# A nanobody against a bacterial BRO family protein

The target was a bacterial protein of the BRO family, and the sequence used may represent just one domain of it.

Target sequence: REFWSARELQPLLGYTEWRKFCDAITRAKASGRNAGHEMSRHIVGAAKVVDLGSGAQRSVEDHHLSRLACYLIAMNGDPRKTEVAEAQTYFA

Starting nanobody: QVQLQESGGGLVQAGGSLRLSCAASERIVYFKSVGWFRQAPGREREFLAQIRILSGRAYYAESVKDRTTISRDNAKNTVYLEMNNLNADDTGIYFCAAKKATPSDDRNDYDYWGQGTQVTVSS

Folding the sequences together gives this model.
Amino acid sequence: REFWSARELQPLLGYTEWRKFCDAITRAKASGRNAGHEMSRHIVGAAKVVDLGSGAQRSVEDHHLSRLACYLIAMNGDPRKTEVAEAQTYFA
Amino acid sequence: QVQLQESGGGLVQAGGSLRLSCAASERIVYFKSVGWFRQAPGREREFLAQIRILSGRAYYAESVKDRTTISRDNAKNTVYLEMNNLNADDTGIYFCAAKKATPSDDRNDYDYWGQGTQVTVSS
Repeated sequence: REFWSARELQPLLGYTEWRKFCDAITRAKASGRNAGHEMSRHIVGAAKVVDLGSGAQRSVEDHHLSRLACYLIAMNGDPRKTEVAEAQTYFA
Repeated sequence: QVQLQESGGGLVQAGGSLRLSCAASERIVYFKSVGWFRQAPGREREFLAQIRILSGRAYYAESVKDRTTISRDNAKNTVYLEMNNLNADDTGIYFCAAKKATPSDDRNDYDYWGQGTQVTVSS
């Protein structure tokens, strides 16, 4: 089943801070619930392993996102940002 | 580790066309853009075209825009370059390159490069 990593989507949508991107995910979750969707199917908790500069690895928080989740996240972003506007069109 | 692989090069007659493919080892939807470049012997690497992956918006070098098309197929993780009406000056090694979605929008900051494919235009 197709999904998108939140950690990978974050920079694509122009977010420099993970916390601010998580705020957008939270707003998308609220929008989806208000529209009648079961959001636990669309935004699934995950972990991503990242490499440190010394060759060590670390596990960080991630989410696996459906296409609907990506759309709602893009819609809750700033459409003046080119990346957000392009994502809105792509996921629509 | 992202890997890019060009294909479709080779010998082409003057006046003919080329169609190159750039296959990515990773989903291209995570890239901001993919571009095509070429390098003739003894010359600097030359920008040809760039496509922004999510929107599909294309940008072309003025010297080739009238005979060049860049496109992408997100499902196949592939970007294509088509160029018509080839001449001897089009001979060179053609590279695809990908720009990862970074916080900074540096136009010269391509993160990944393919190995290149030779195109030779014969008279």

Residues are numbered sequentially along each chain, without an antibody numbering scheme. The target site combined loop residues, including Phe3, Trp4 and Ser5, with helical surfaces around Glu8 to Leu12 and Thr82 to Phe91. Every structure and binding outcome described here came from computation rather than experiment. Each design was made from, and compared with, the best one so far, called the parent.

## 1. Asp105Lys

Asp105Lys yielded a binder predicted to grip the target less firmly than the starting nanobody. Asp105, in CDR3, had no persistent target partner, and the variant could not be placed reliably, so the contacts left the loss unexplained.

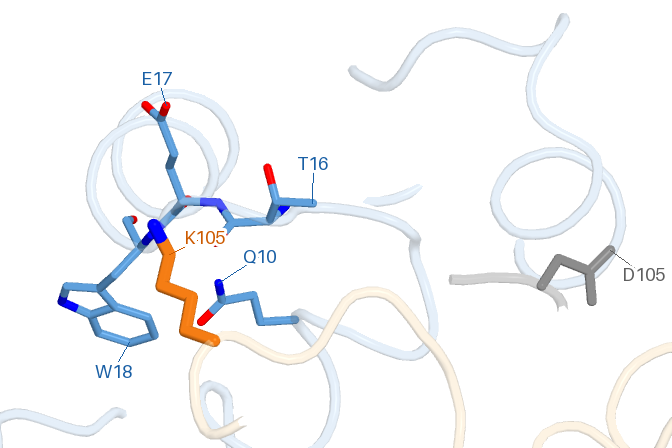
Asp105Lys laid onto the parent's pose, with the old side chain gray, the new one orange, and target Gln10, Thr16, Glu17 and Trp18 blue. The close-ups each come from a single predicted structure, whose polar contacts are dashed; some don't hold up in repeat predictions, and the text doesn't count them.

## 2. Ala101Ser

Ala101Ser sharply reduced predicted target engagement. The CDR3 alanine had rested against target Pro11 and Leu12, whereas the serine variant found no dependable pose. A hydroxyl was probably costly to bury against this nonpolar patch.

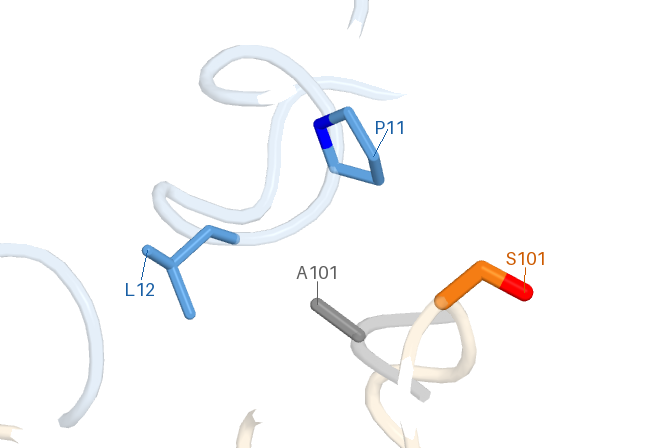
Ala101Ser laid onto the parent's pose beside target Pro11 and Leu12.

## 3. Val29Asp

Val29Asp was a large predicted improvement and was carried forward. In CDR1, valine had packed against target Tyr90. Aspartate packed against both target Trp4 and Tyr90 and hydrogen-bonded to each, suggesting that their indole NH and phenolic hydroxyl favored an acceptor here. Binder framework residue Asn74 also gained a hydrogen bond to that tyrosine, while binder Arg27 lost its salt bridge to target Glu2.

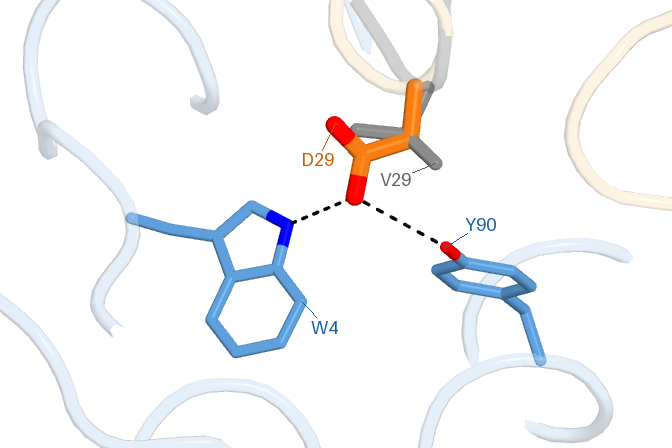
Val29Asp with target Trp4 and Tyr90.

## 4. Leu54Met

Leu54Met gave a binder expected to hold the target more firmly, and it became the parent. The CDR2 leucine had touched target Leu12, Glu86, Ala87 and Tyr90. Methionine kept the last two and reached target Phe91, perhaps because its longer, unbranched chain fitted the hydrophobic surface better. The salt bridge from binder Arg27 to target Glu2 also returned.

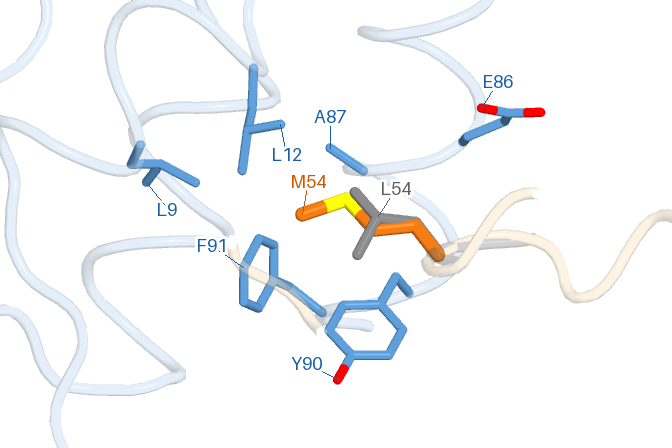
Leu54Met among target Leu12, Glu86, Ala87, Tyr90 and Phe91.

## 5. Arg27Gly/Asp29Glu/Lys32Glu

Arg27Gly/Asp29Glu/Lys32Glu greatly lowered modelled engagement and left the pose uncertain. Besides its salt bridge, binder Arg27 had bonded to the target's Phe3 backbone and packed against its Trp4. The replacements removed that side chain, lengthened the acceptor at 29 and reversed the charge at 32, which in the parent only grazed target Leu12. Extra negative charge may have suited this glutamate-rich site poorly, but no single replacement could be blamed.

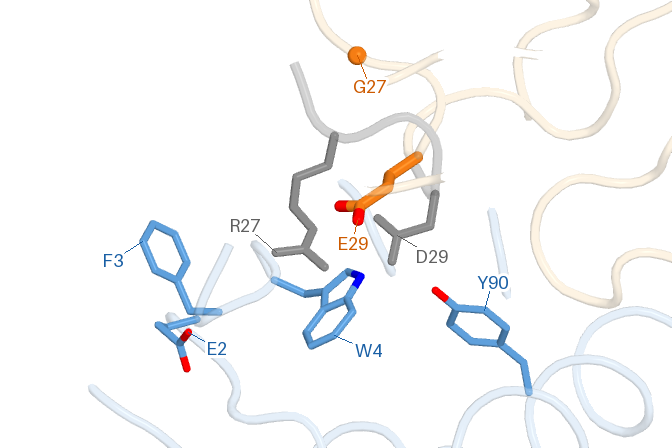
Asp29Glu and Arg27Gly with target Glu2, Phe3, Trp4 and Tyr90.

## 6. Arg27Phe/Asp29Asn/Tyr30Phe

Arg27Phe/Asp29Asn/Tyr30Phe was a severe predicted impairment, with no reliable pose. Binder Tyr30 had lain against target Trp4 and Glu8 and bonded to the target's Ser5 backbone. Removing its hydroxyl along with the charges at 27 and 29 plausibly disrupted the polar network of CDR1, although the effects could not be separated.

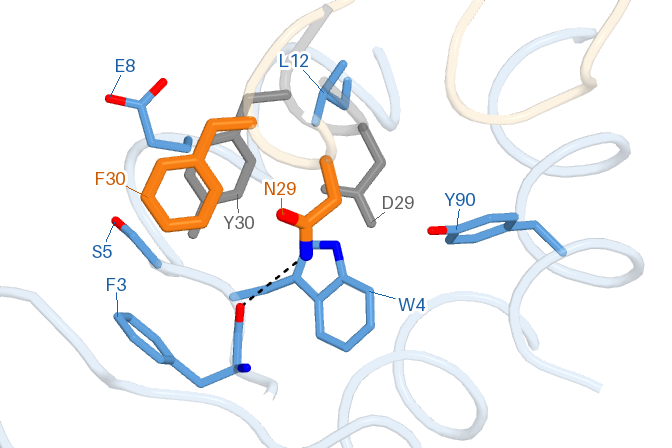
Tyr30Phe and Asp29Asn with target Trp4, Ser5, Glu8 and Tyr90.

## 7. Tyr30Trp

Tyr30Trp produced a binder predicted to grip less firmly than the parent. Tryptophan spread across target Phe3, Trp4, Ser5 and Glu8, and the backbone hydrogen bond moved from Ser5 to Phe3. Broader packing apparently did not compensate for losing tyrosine's particular geometry.

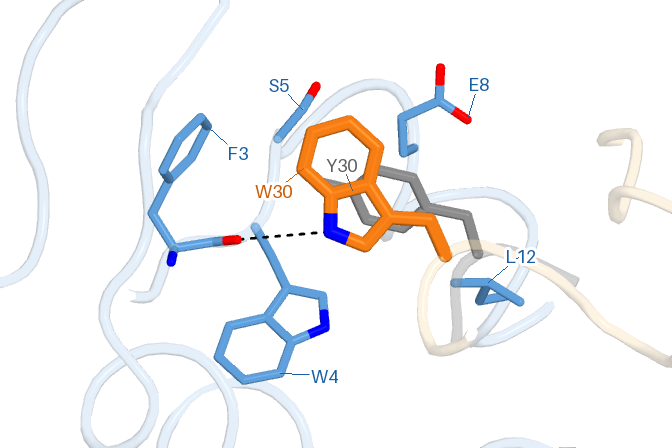
Tyr30Trp with target Phe3, Trp4, Ser5 and Glu8.

## 8. Phe31Leu/Lys32Arg/Lys99Arg

Phe31Leu/Lys32Arg/Lys99Arg improved computed engagement, and all three replacements were carried forward. Where lysine had only brushed target Leu12, binder Arg32 packed against it and hydrogen-bonded to the target backbone at Pro11 and Leu12, as suits a guanidinium group with several donors. Position 31 still only grazed that leucine, and position 99, in CDR3, still had no lasting partner.

Elsewhere, binder Pro103 gained packing against target Pro11, Gly14 and Tyr15, and binder Glu26 no longer lay near the like charge of target Glu8. Binder Arg27 lost its salt bridge, and binder Asp29 its packing against target Trp4. Arg32 offered a plausible explanation for the gain, but no design isolated it.

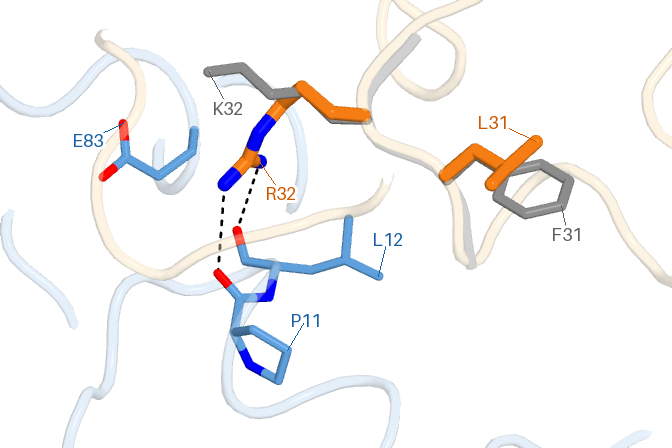
Lys32Arg and Phe31Leu with target Pro11, Leu12 and Glu83.

## 9. Tyr30Val

Tyr30Val was a major predicted setback. Valine still touched target Glu8 but lost the packing against target Trp4 and the bond to the target's Ser5 backbone. The short, nonpolar side chain seemed unable to span the patch that tyrosine had covered.

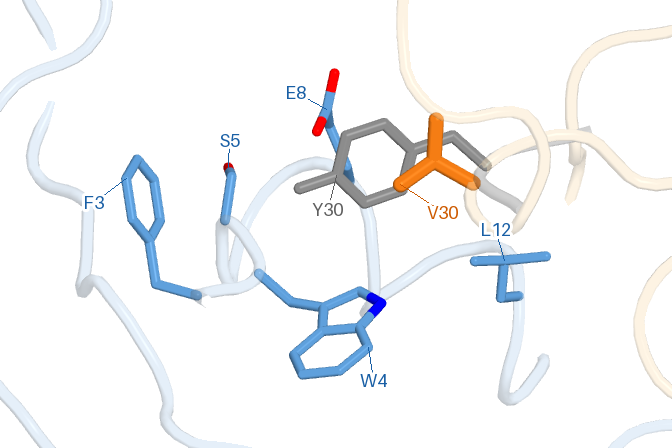
Tyr30Val with target Trp4, Ser5 and Glu8.

## 10. Leu31Arg

Leu31Arg yielded a binder expected to grip far less firmly, and its pose was unresolved. The CDR1 leucine had scarcely met target Leu12, so lost contacts explained little. A long, charged side chain may have disturbed the loop or been partly buried.

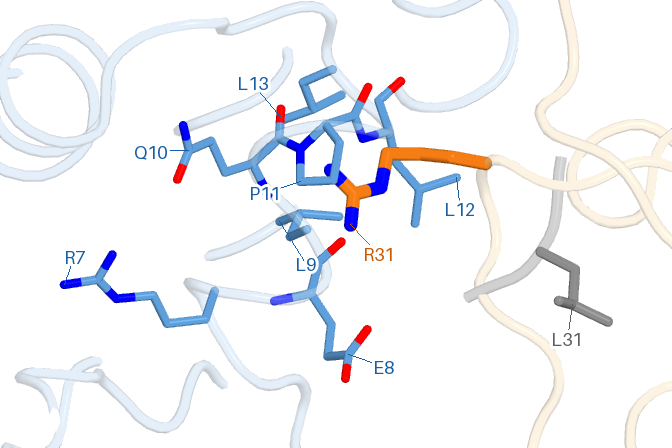
Leu31Arg laid onto the parent's pose beside target Arg7 through Leu13.

## 11. Arg52Phe

Arg52Phe strongly reduced predicted engagement. The CDR2 arginine had packed against target Glu86 and formed a salt bridge with it, whereas phenylalanine made no sustained contact. Binder Ser55 also lost its hydrogen bond to that glutamate. A new salt bridge to it from binder Arg57 was apparently a poor substitute.

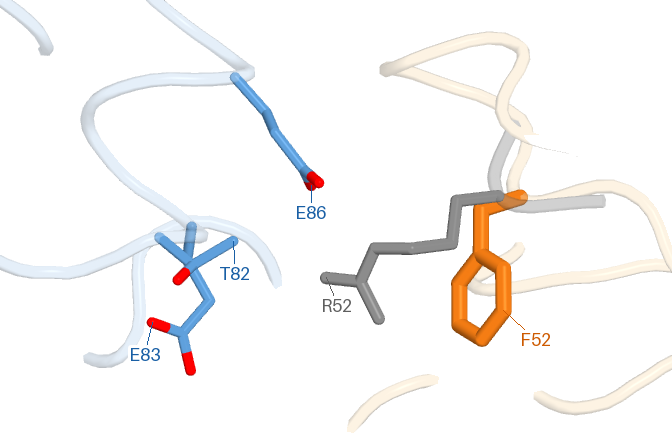
Arg52Phe with target Thr82, Glu83 and Glu86.

## 12. Arg52Lys

Arg52Lys was a predicted impairment relative to the parent. Lysine preserved the salt bridge to target Glu86, but the packing and the hydrogen bond from binder Ser55 disappeared. The loss was milder than with phenylalanine, suggesting that both positive charge and arginine's shape mattered.

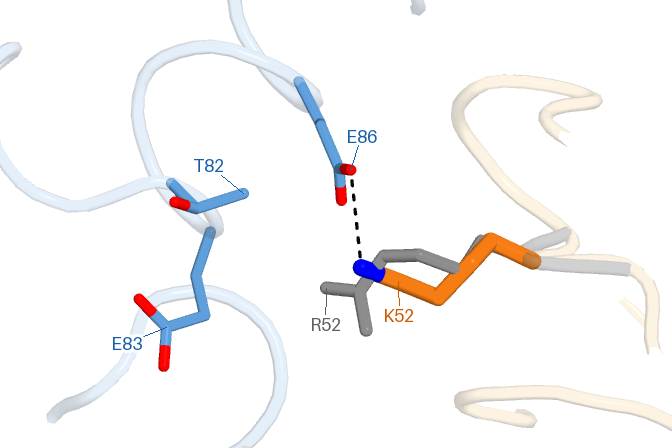
Arg52Lys with target Thr82, Glu83 and Glu86.

## 13. Met54Lys

Met54Lys gave a binder with a much weaker modelled grip and no trustworthy pose. Methionine had nestled against target Ala87, Tyr90 and Phe91. Lysine is similarly flexible, but its charged tip was probably ill suited to that hydrophobic patch.

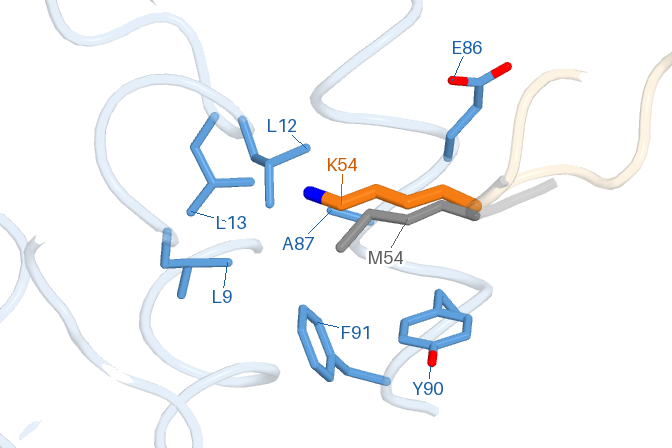
Met54Lys laid onto the parent's pose near target Ala87, Tyr90 and Phe91.

## 14. Arg27Asn

Arg27Asn greatly diminished computed engagement, and the variant could not be placed with confidence. Even without its salt bridge, the parent's arginine had bonded to the target's Phe3 backbone and lain against its Trp4. Asparagine, although polar, may have been too short to do both.

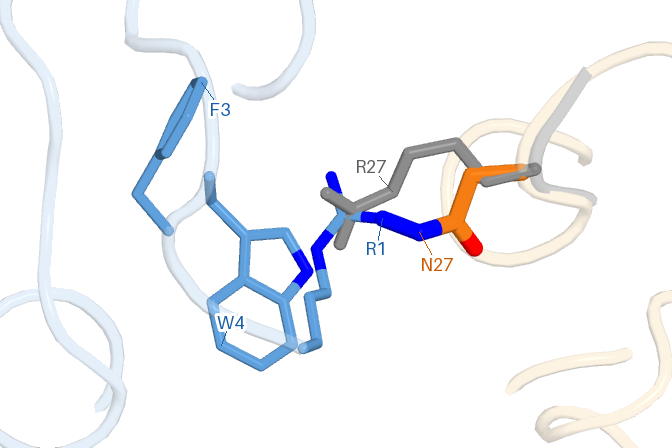
Arg27Asn with target Arg1, Phe3 and Trp4.

## 15. Arg27Val

Arg27Val was a large predicted impairment, again without a settled pose. Valine offered nonpolar surface but neither arginine's reach nor its side-chain donors, which the patch at target Phe3 and Trp4 appeared to favor.

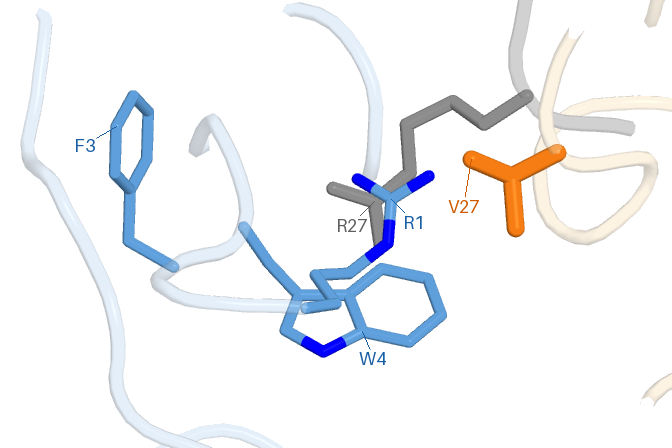
Arg27Val with target Arg1, Phe3 and Trp4.

## 16. Tyr30Arg

Tyr30Arg produced a binder predicted to hold the target far less firmly. Arginine formed a salt bridge with target Glu8 but gave up tyrosine's contacts with target Trp4 and Ser5. Hydrogen bonds from binder Asp29 to target Trp4 and from binder Arg32 to target Leu12 also vanished, and Asp29 lay near the like charge of target Glu2. The new ion pair seemingly could not repay this wider disruption.

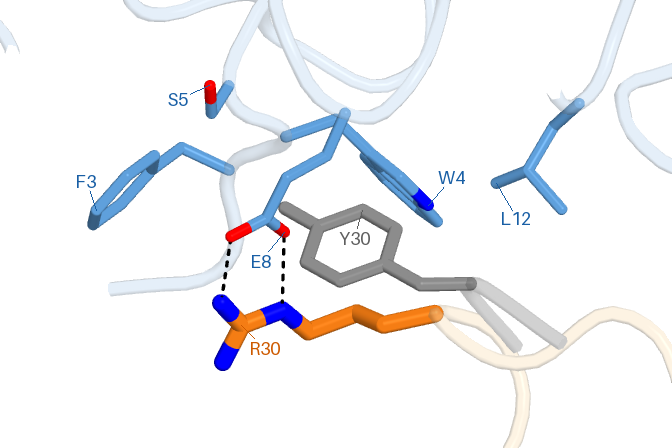
Tyr30Arg with target Trp4, Ser5, Glu8 and Leu12.

## 17. Asp29Tyr

Asp29Tyr steeply lowered predicted engagement and left the binding mode undetermined. Aspartate had hydrogen-bonded to both target Trp4 and Tyr90, a link that a bulky, neutral ring probably could not reproduce.

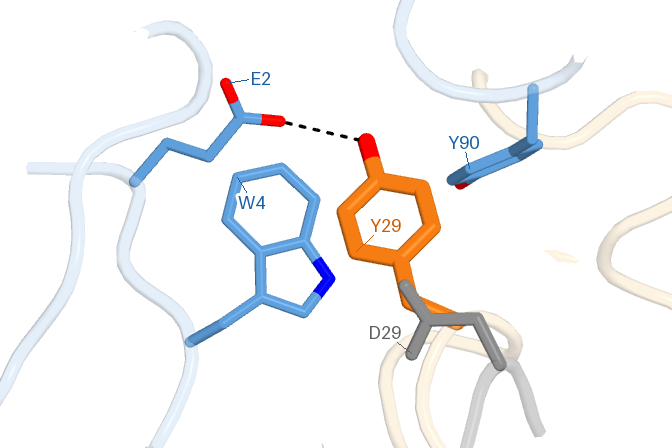
Asp29Tyr with target Glu2, Trp4 and Tyr90.

## What the target favored

The best overall was design 8, which carried Val29Asp/Phe31Leu/Lys32Arg/Leu54Met/Lys99Arg and was predicted, in a confident pose, to bind far better than the starting nanobody.

Final sequence: QVQLQESGGGLVQAGGSLRLSCAASERIDYLRSVGWFRQAPGREREFLAQIRIMSGRAYYAESVKDRTTISRDNAKNTVYLEMNNLNADDTGIYFCAARKATPSDDRNDYDYWGQGTQVTVSS

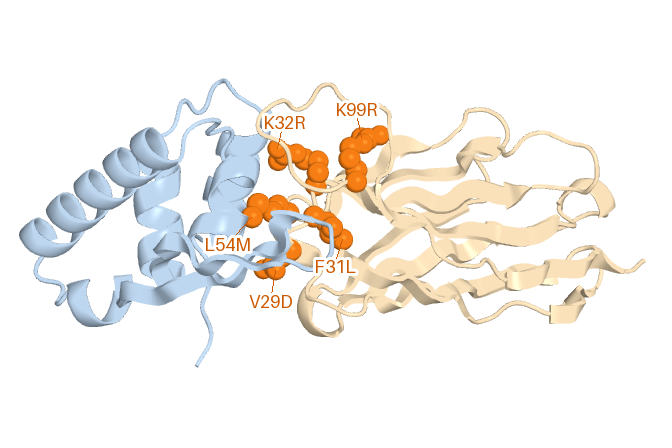
The final complex, with the target pale blue, the binder pale orange and side chains that differ from the start as orange spheres.

In CDR1, the predictions favored a long hydrogen-bond donor, arginine, at 27 against target Phe3 and Trp4; a compact acceptor, aspartate, at 29 linking target Trp4 and Tyr90; and tyrosine at 30 for ring packing and a bond to target Ser5. Arginine at 32 reached the target backbone, though it was favored only as part of a combination.

In CDR2, they favored arginine at 52, supported by Ser55, against target Glu86, and a flexible hydrophobic methionine at 54. In CDR3, the small, nonpolar Ala101 and Pro103 covered the target surface around Pro11.

The predictions disfavored hydroxyl or charge on the nonpolar patches at binder positions 101 and 54, short side chains at 27, an aromatic ring at 29 or 52, and positive charge at 30, 31 or 105. Despite the site's glutamates, a new salt bridge did not make up for the loss of well-placed packing and hydrogen bonds in these models.